Substitutions in a minibinder against RecX

The binder covered a mostly helical surface of RecX, a regulator of the recombinase RecA in Gammaproteobacteria, where exposed hydrophobic side chains lay among arginines.

Target sequence: MTERDESSEPTMGEVRLTAMNLLARREHARDELRTKLLKRFGSEGERVKTVDQALARLEEQGLQSDERFTEAFVTARERQGKGPLRIAQELRQKGVSDSLVSLYLDEGDERWWDLANEVRRKRFGDAPVEAPKEKARQARFLQYRGFSHEQVREAIANAPRHP

Starting sequence of the 83-residue minibinder: DEEEDDEEDAAANEAFNKEARRLLSAAEDSGDGEIDEEKLIEELEDFILSYLRKRGFSARRIARLYPRLERSLEELMRRVQAR

Backbone model:
Amino acid sequence: MTERDESSEPTMGEVRLTAMNLLARREHARDELRTKLLKRFGSEGERVKTVDQALARLEEQGLQSDERFTEAFVTARERQGKGPLRIAQELRQKGVSDSLVSLYLDEGDERWWDLANEVRRKRFGDAPVEAPKEKARQARFLQYRGFSHEQVREAIANAPRHP
Amino acid sequence: DEEEDDEEDAAANEAFNKEARRLLSAAEDSGDGEIDEEKLIEELEDFILSYLRKRGFSARRIARLYPRLERSLEELMRRVQAR
Repeated sequence: MTERDESSEPTMGEVRLTAMNLLARREHARDELRTKLLKRFGSEGERVKTVDQALARLEEQGLQSDERFTEAFVTARERQGKGPLRIAQELRQKGVSDSLVSLYLDEGDERWWDLANEVRRKRFGDAPVEAPKEKARQARFLQYRGFSHEQVREAIANAPRHP
Repeated sequence: DEEEDDEEDAAANEAFNKEARRLLSAAEDSGDGEIDEEKLIEELEDFILSYLRKRGFSARRIARLYPRLERSLEELMRRVQAR
């Protein structure tokens, strides 16, 4: 038997240190951090309890915050040219509550129409968009970026036209 | 101001180590032959978080400093276990 039978079991300190190294790099959603910790330490019985206890303590101490994560995530993804539907989907996949997503992400905000126009122009340039096949291609790209049907439609309708 | 941050981080680490020694000495003086390591760690965590928050450290800066504090804690716990 090893000096400590716990060689296969993580201590609270080991879990906490790993979590703090992750949080030092960027904010994390609680469920995102939980997934990483369980992948690192395992998800069997007592390990789940230790991970969940560490997460609860980090949240209590204000070292992990879904709210700070959500704000930072929306800001960063918007700067990357992602539309609001994609951002909301990604936040929900990370376990952020619908109420918190709604608080930081207003899908009806006019800035998303402006962003859709900017993303279209950067990708496809100022060339006229007249052919139905080209309109469909640009629409598919903007939809993939996460813009709503209305935002895509308006972005293409506002594309330059030539006589 | 990175130089101020480095000095402030070093002061925080020194304050942490000083408090750790104080708490260990107090636990020894209480006459209990067995030290509750989890309670000692929690008290140190509470102390250092209070200390850092009073000085305006962000959660991210605290997280960045933590591995240094953890190494100091491991050294202390080694000395406790050697008794």

All structures and binding changes here were predicted by computation, not observed in experiments.

Initially, the binder's second helix faced target R16, R57, Q61 and L63, while its third lay across target L17, M20, L23 and A24. Each variant was compared with the baseline, meaning the best design up to that point.

1. Against the starting baseline, D46→N, R53→L and I62→Q lowered predicted affinity sharply. Binder D46 had formed a salt bridge with target R57, R53 had hydrogen-bonded to the backbone of target Q61, and I62 had rested against target L63. The variant could not be placed reliably, perhaps because charge pairing, hydrogen bonding and hydrophobic contact were disturbed together.

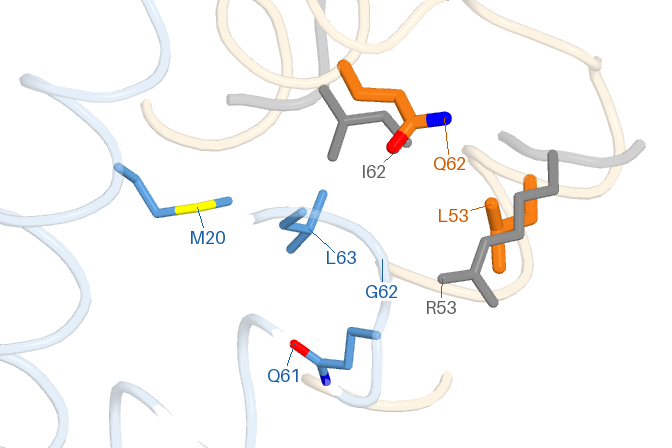
R53→L and I62→Q laid onto the baseline pose near target M20, Q61, G62 and L63, with old side chains gray, new ones orange and target residues blue. The close-ups each come from a single predicted structure, whose polar contacts are dashed; the text goes by what most predictions agree on, which may be fewer bonds.

2. Introduced into the baseline, I41→V and D46→A produced a loss in predicted binding. Neither residue at binder position 41 made lasting contact with RecX, whereas alanine at 46 gave up the salt bridge to target R57. The missing carboxylate was the likelier cause, though an effect of valine within the binder remained possible.

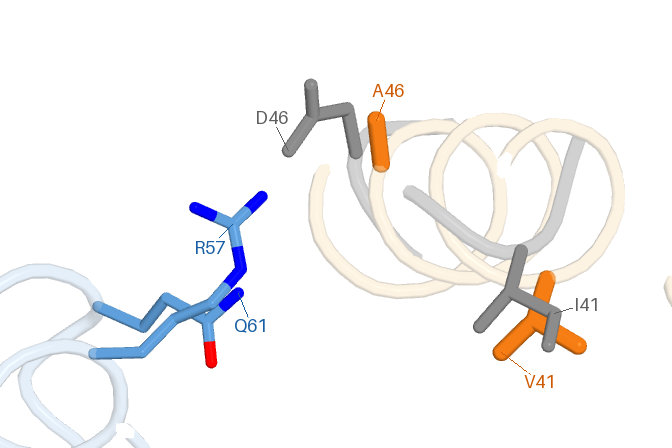
D46→A and I41→V, with target R57 and Q61.

3. The R60→I and R64→F pair severely compromised modelled affinity. Binder R60 had lain against target A24 and hydrogen-bonded to the backbone of A24 and R25, while R64 only grazed A24. No dependable pose emerged. Isoleucine's side chain cannot donate hydrogen bonds, which made the loss of R60 a plausible explanation.

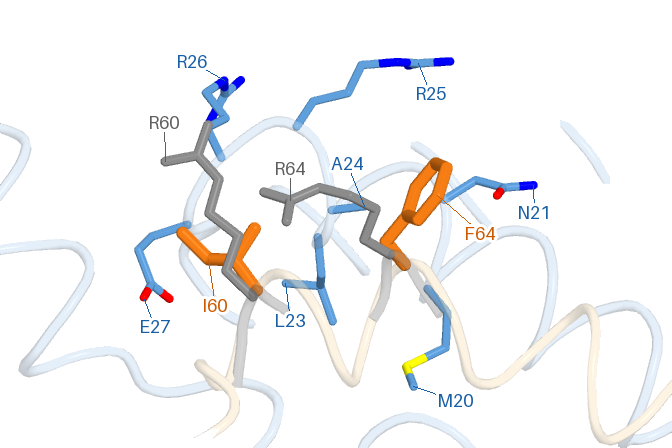
R60→I and R64→F overlaid on the baseline pose, near target A24, R25 and R26.

4. Predicted binding for the R53→L, A59→W variant seemed far weaker than for the baseline. Leucine again could not supply the hydrogen bond to target Q61, and tryptophan put a large ring where binder A59 had sat against target L63. Crowding was conceivable, but the bound arrangement was too uncertain to show it.

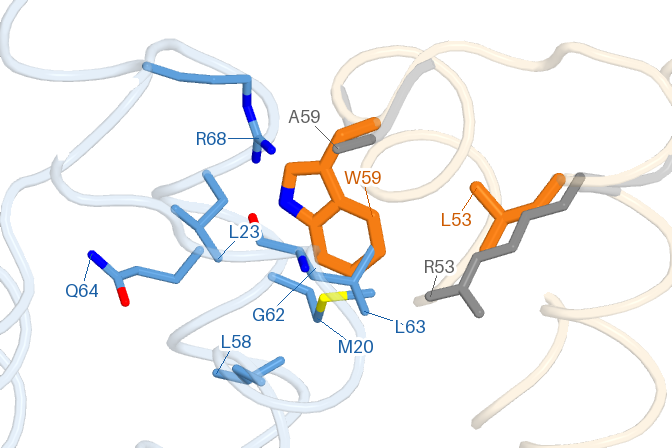
A59→W and R53→L overlaid on the baseline pose, near target G62, L63 and R68.

5. Relative to the baseline, A59→F with Y66→Q lowered computed affinity greatly, leaving no trustworthy pose. Binder Y66 had spread across target R16, L17 and M20 and hydrogen-bonded to R16. Glutamine offers little of that flat packing surface, and phenylalanine again added bulk beside target L63, so either could have been responsible.

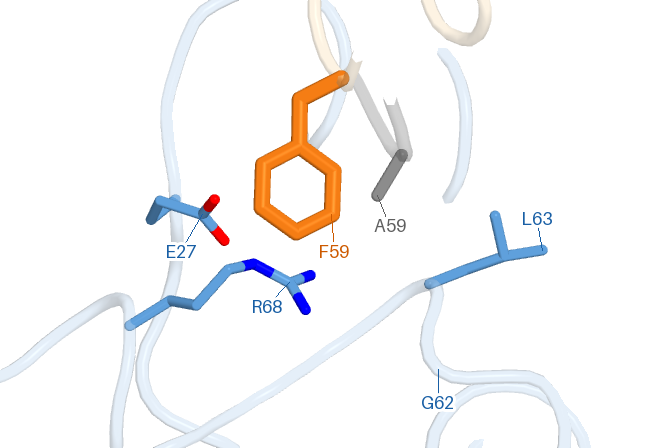
A59→F overlaid on the baseline pose, with target E27, G62, L63 and R68.

6. Bringing in R53→E and P67→A produced a large loss in predicted binding. Binder P67 had touched target L17, and alanine offered less surface for that contact. Glutamate, unlike R53, could not donate a hydrogen bond to the backbone of target Q61. Without a reliable complex, both explanations remained inferences.

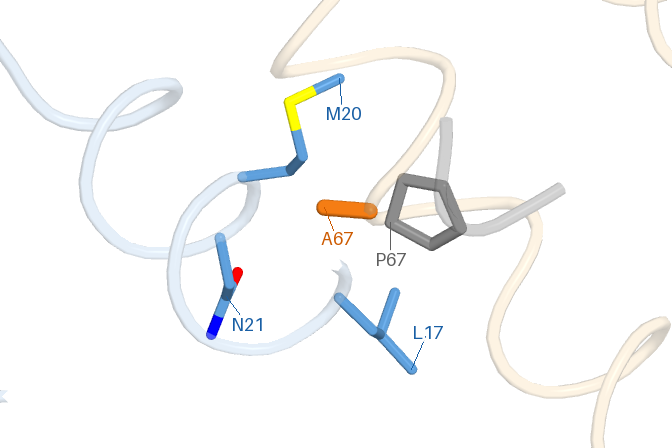
P67→A, with target L17, M20 and N21.

7. Together, E42→W, A59→V and R64→V badly compromised predicted affinity, and the binder's placement became uncertain. Binder E42 and R64 had only brushed target R57 and A24, respectively, but A59 had packed directly against target L63. Even valine may have been too large there, although its partners could not be excluded.

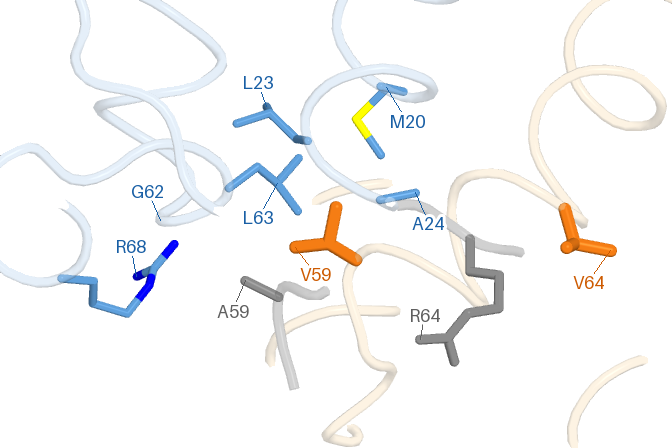
A59→V and R64→V, near target M20, L23, A24 and L63.

8. Binding for the E45→D, L49→I variant was predicted to be stronger than for the baseline. The shorter aspartate kept the salt bridges to target R16 and R57 but stopped packing against R16, and isoleucine retained leucine's contacts with target Q61 and L63. Binder D46 gained a hydrogen bond to Q61, while R53 lost its own and lay near the similarly charged target R68. These mixed changes did not clearly explain the gain. Both substitutions entered the baseline.

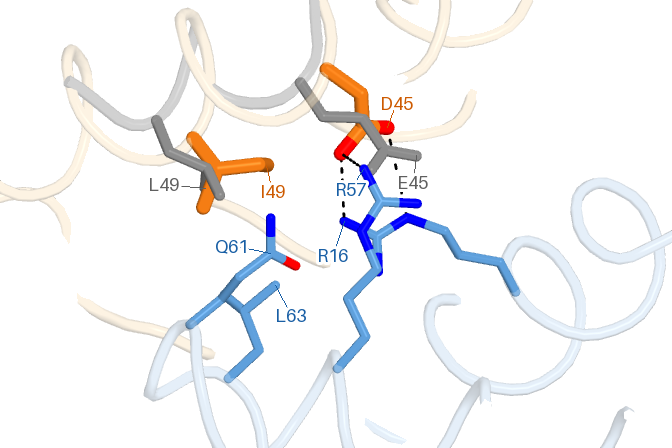
E45→D and L49→I, with target R16, R57, Q61 and L63.

9. On this baseline, D45→E with L69→E lowered expected affinity steeply and gave no credible pose. Binder D45 had paired with target R16 and R57, but so had glutamate in the starting design. Suspicion therefore fell on binder L69, which made no stable contact with RecX and may have supported the binder's own fold.

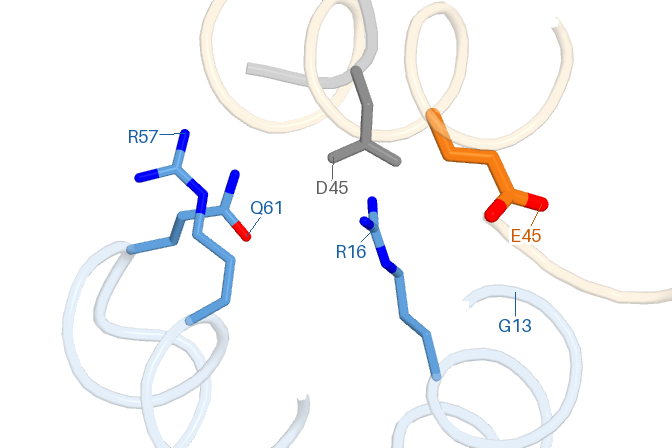
D45→E, with target G13, R16, R57 and Q61.

10. Introducing E42→K and A63→P produced a loss in modelled binding. Binder E42 had made a backbone hydrogen bond with target R57; lysine instead lay against that arginine, putting positive charges together. Proline kept alanine's contacts with target M20, L23 and A24, though it can strain a helix. Binder R53 left target R68 and regained its bond to Q61, but I49 lost target Q61 and L63, suggesting a shifted second helix.

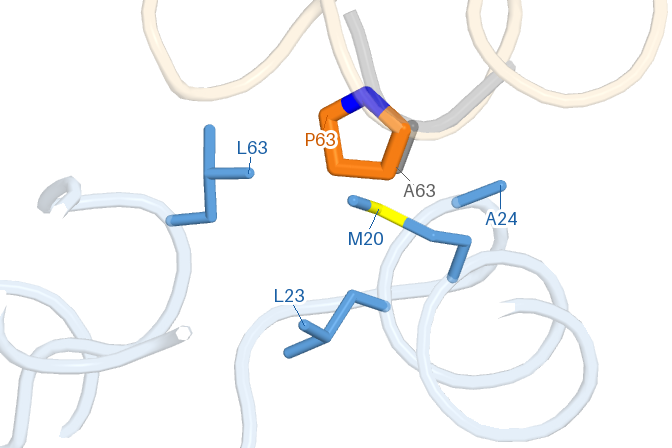
A63→P, with target M20, L23, A24 and L63.

11. The E42→L and I49→A substitutions heavily compromised computed affinity. Leucine only skimmed target R57, without the former hydrogen bond, and alanine reached target Q61 but no longer L63. Binder D45 now packed against target R16 but lost its salt bridge to R57, and D46 lost its bond to Q61. The polar network appeared to depend on its neighbours.

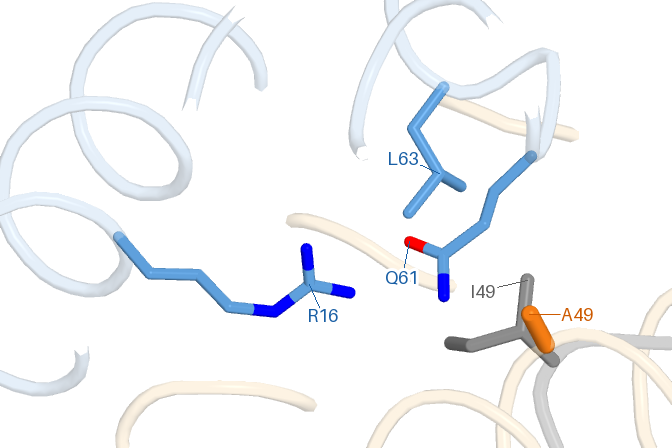
I49→A, with target R16, Q61 and L63.

12. Predicted binding for the R53→Q, Q81→R variant came out stronger than for the baseline. Glutamine removed the positive charge near target R68 and restored the hydrogen bond to the backbone of target Q61, although binder I49 lost contact with Q61. Binder position 81 made no lasting contact before or after, so the neutral donor at 53 probably mattered more. Both substitutions were carried forward.

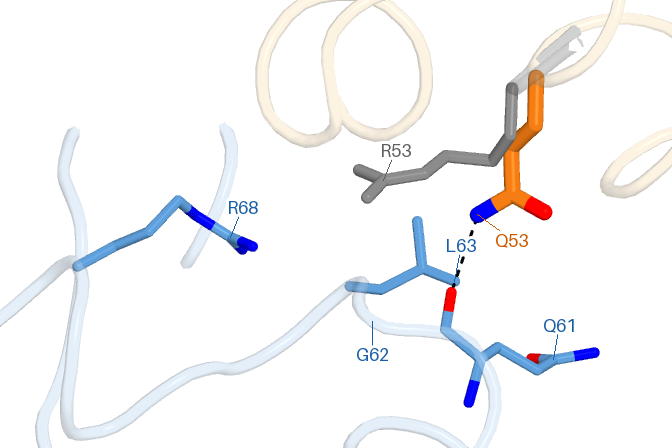
R53→Q, with target Q61, G62, L63 and R68.

13. Against the updated baseline, R60→E and A63→T lowered predicted affinity substantially. Glutamate lost binder R60's hold on target A24 and R25, as might be expected for an acid facing backbone carbonyls. The bulkier threonine kept target L23 and A24 but lost M20. The effects reached the second helix, where binder D45 lost its salt bridge to target R57 and D46 its bond to Q61.

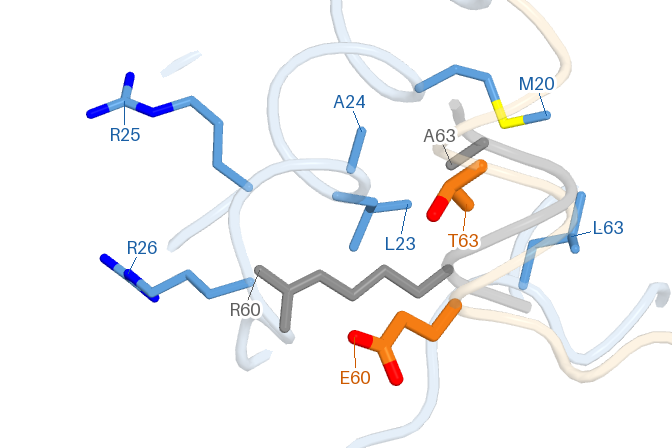
A63→T and R60→E, near target M20, L23, A24 and R25.

14. Adding I49→L and A59→V produced a large loss in expected binding, with no well-defined pose. Both original residues had contacted target L63. Leucine at 49 had been accommodated in the starting design, whereas every enlargement of binder A59 had accompanied a steep loss. That pointed to valine, though it was never tested alone.

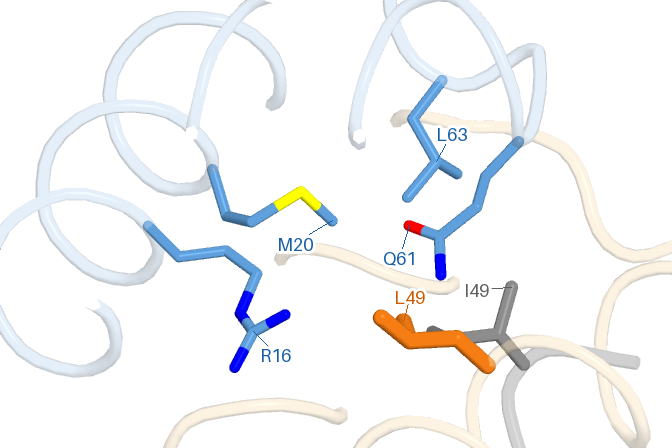
I49→L, with target R16, M20, Q61 and L63.

15. The L23→R, P67→V and E70→M substitutions boosted predicted affinity. Valine extended proline's contact with target L17 to M20 and N21, while methionine only grazed L17, against which glutamate had packed. Binder position 23 stayed out of steady contact. Binder D46 lost its bond to target Q61, and I49 its contact with L63. Valine's broader packing was the likeliest source of the gain, and all three substitutions were kept.

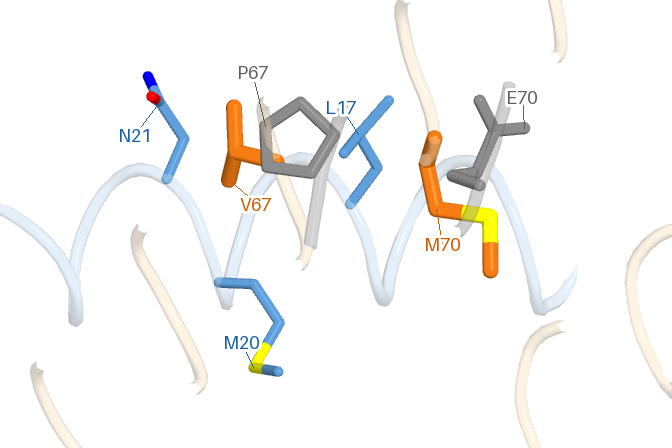
P67→V and E70→M, with target L17, M20 and N21.

That variant was the best overall, predicted to bind far better than the starting design, through a confidently modelled interface. It carried L23→R, E45→D, L49→I, R53→Q, P67→V, E70→M and Q81→R.

Final sequence: DEEEDDEEDAAANEAFNKEARRRLSAAEDSGDGEIDEEKLIEELDDFIISYLQKRGFSARRIARLYVRLMRSLEELMRRVRAR

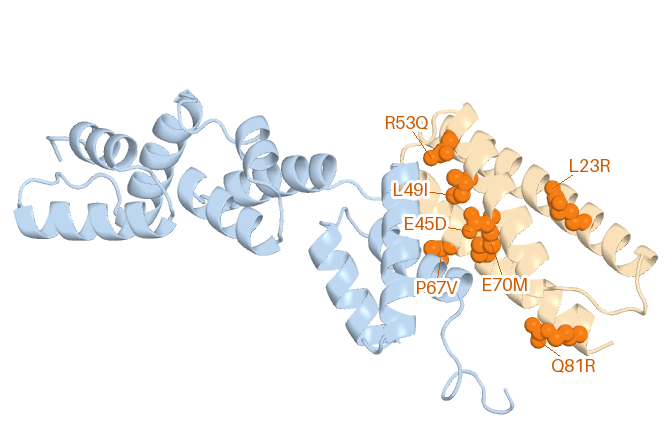
The whole final complex, with the target pale blue, the binder pale orange and side chains differing from the start as orange spheres.

Because substitutions came in groups, individual preferences remained inferences. On the binder's second helix, the predictions favored acids at 45 and 46 facing target R16 and R57, and a neutral hydrogen-bond donor at 53 for the Q61 backbone. On the third, they favored arginine at 60 for the backbone of target A24 and R25, tyrosine at 66 and valine at 67 over target L17 and M20, isoleucine at 62 against target L63, and small alanines at 59 and 63. They argued against bulk at binder 59, proline or threonine at 63, positive charge beside target R57 or R68, trimming binder 46 or 49 to alanine, and placing an acid at 60 or 69.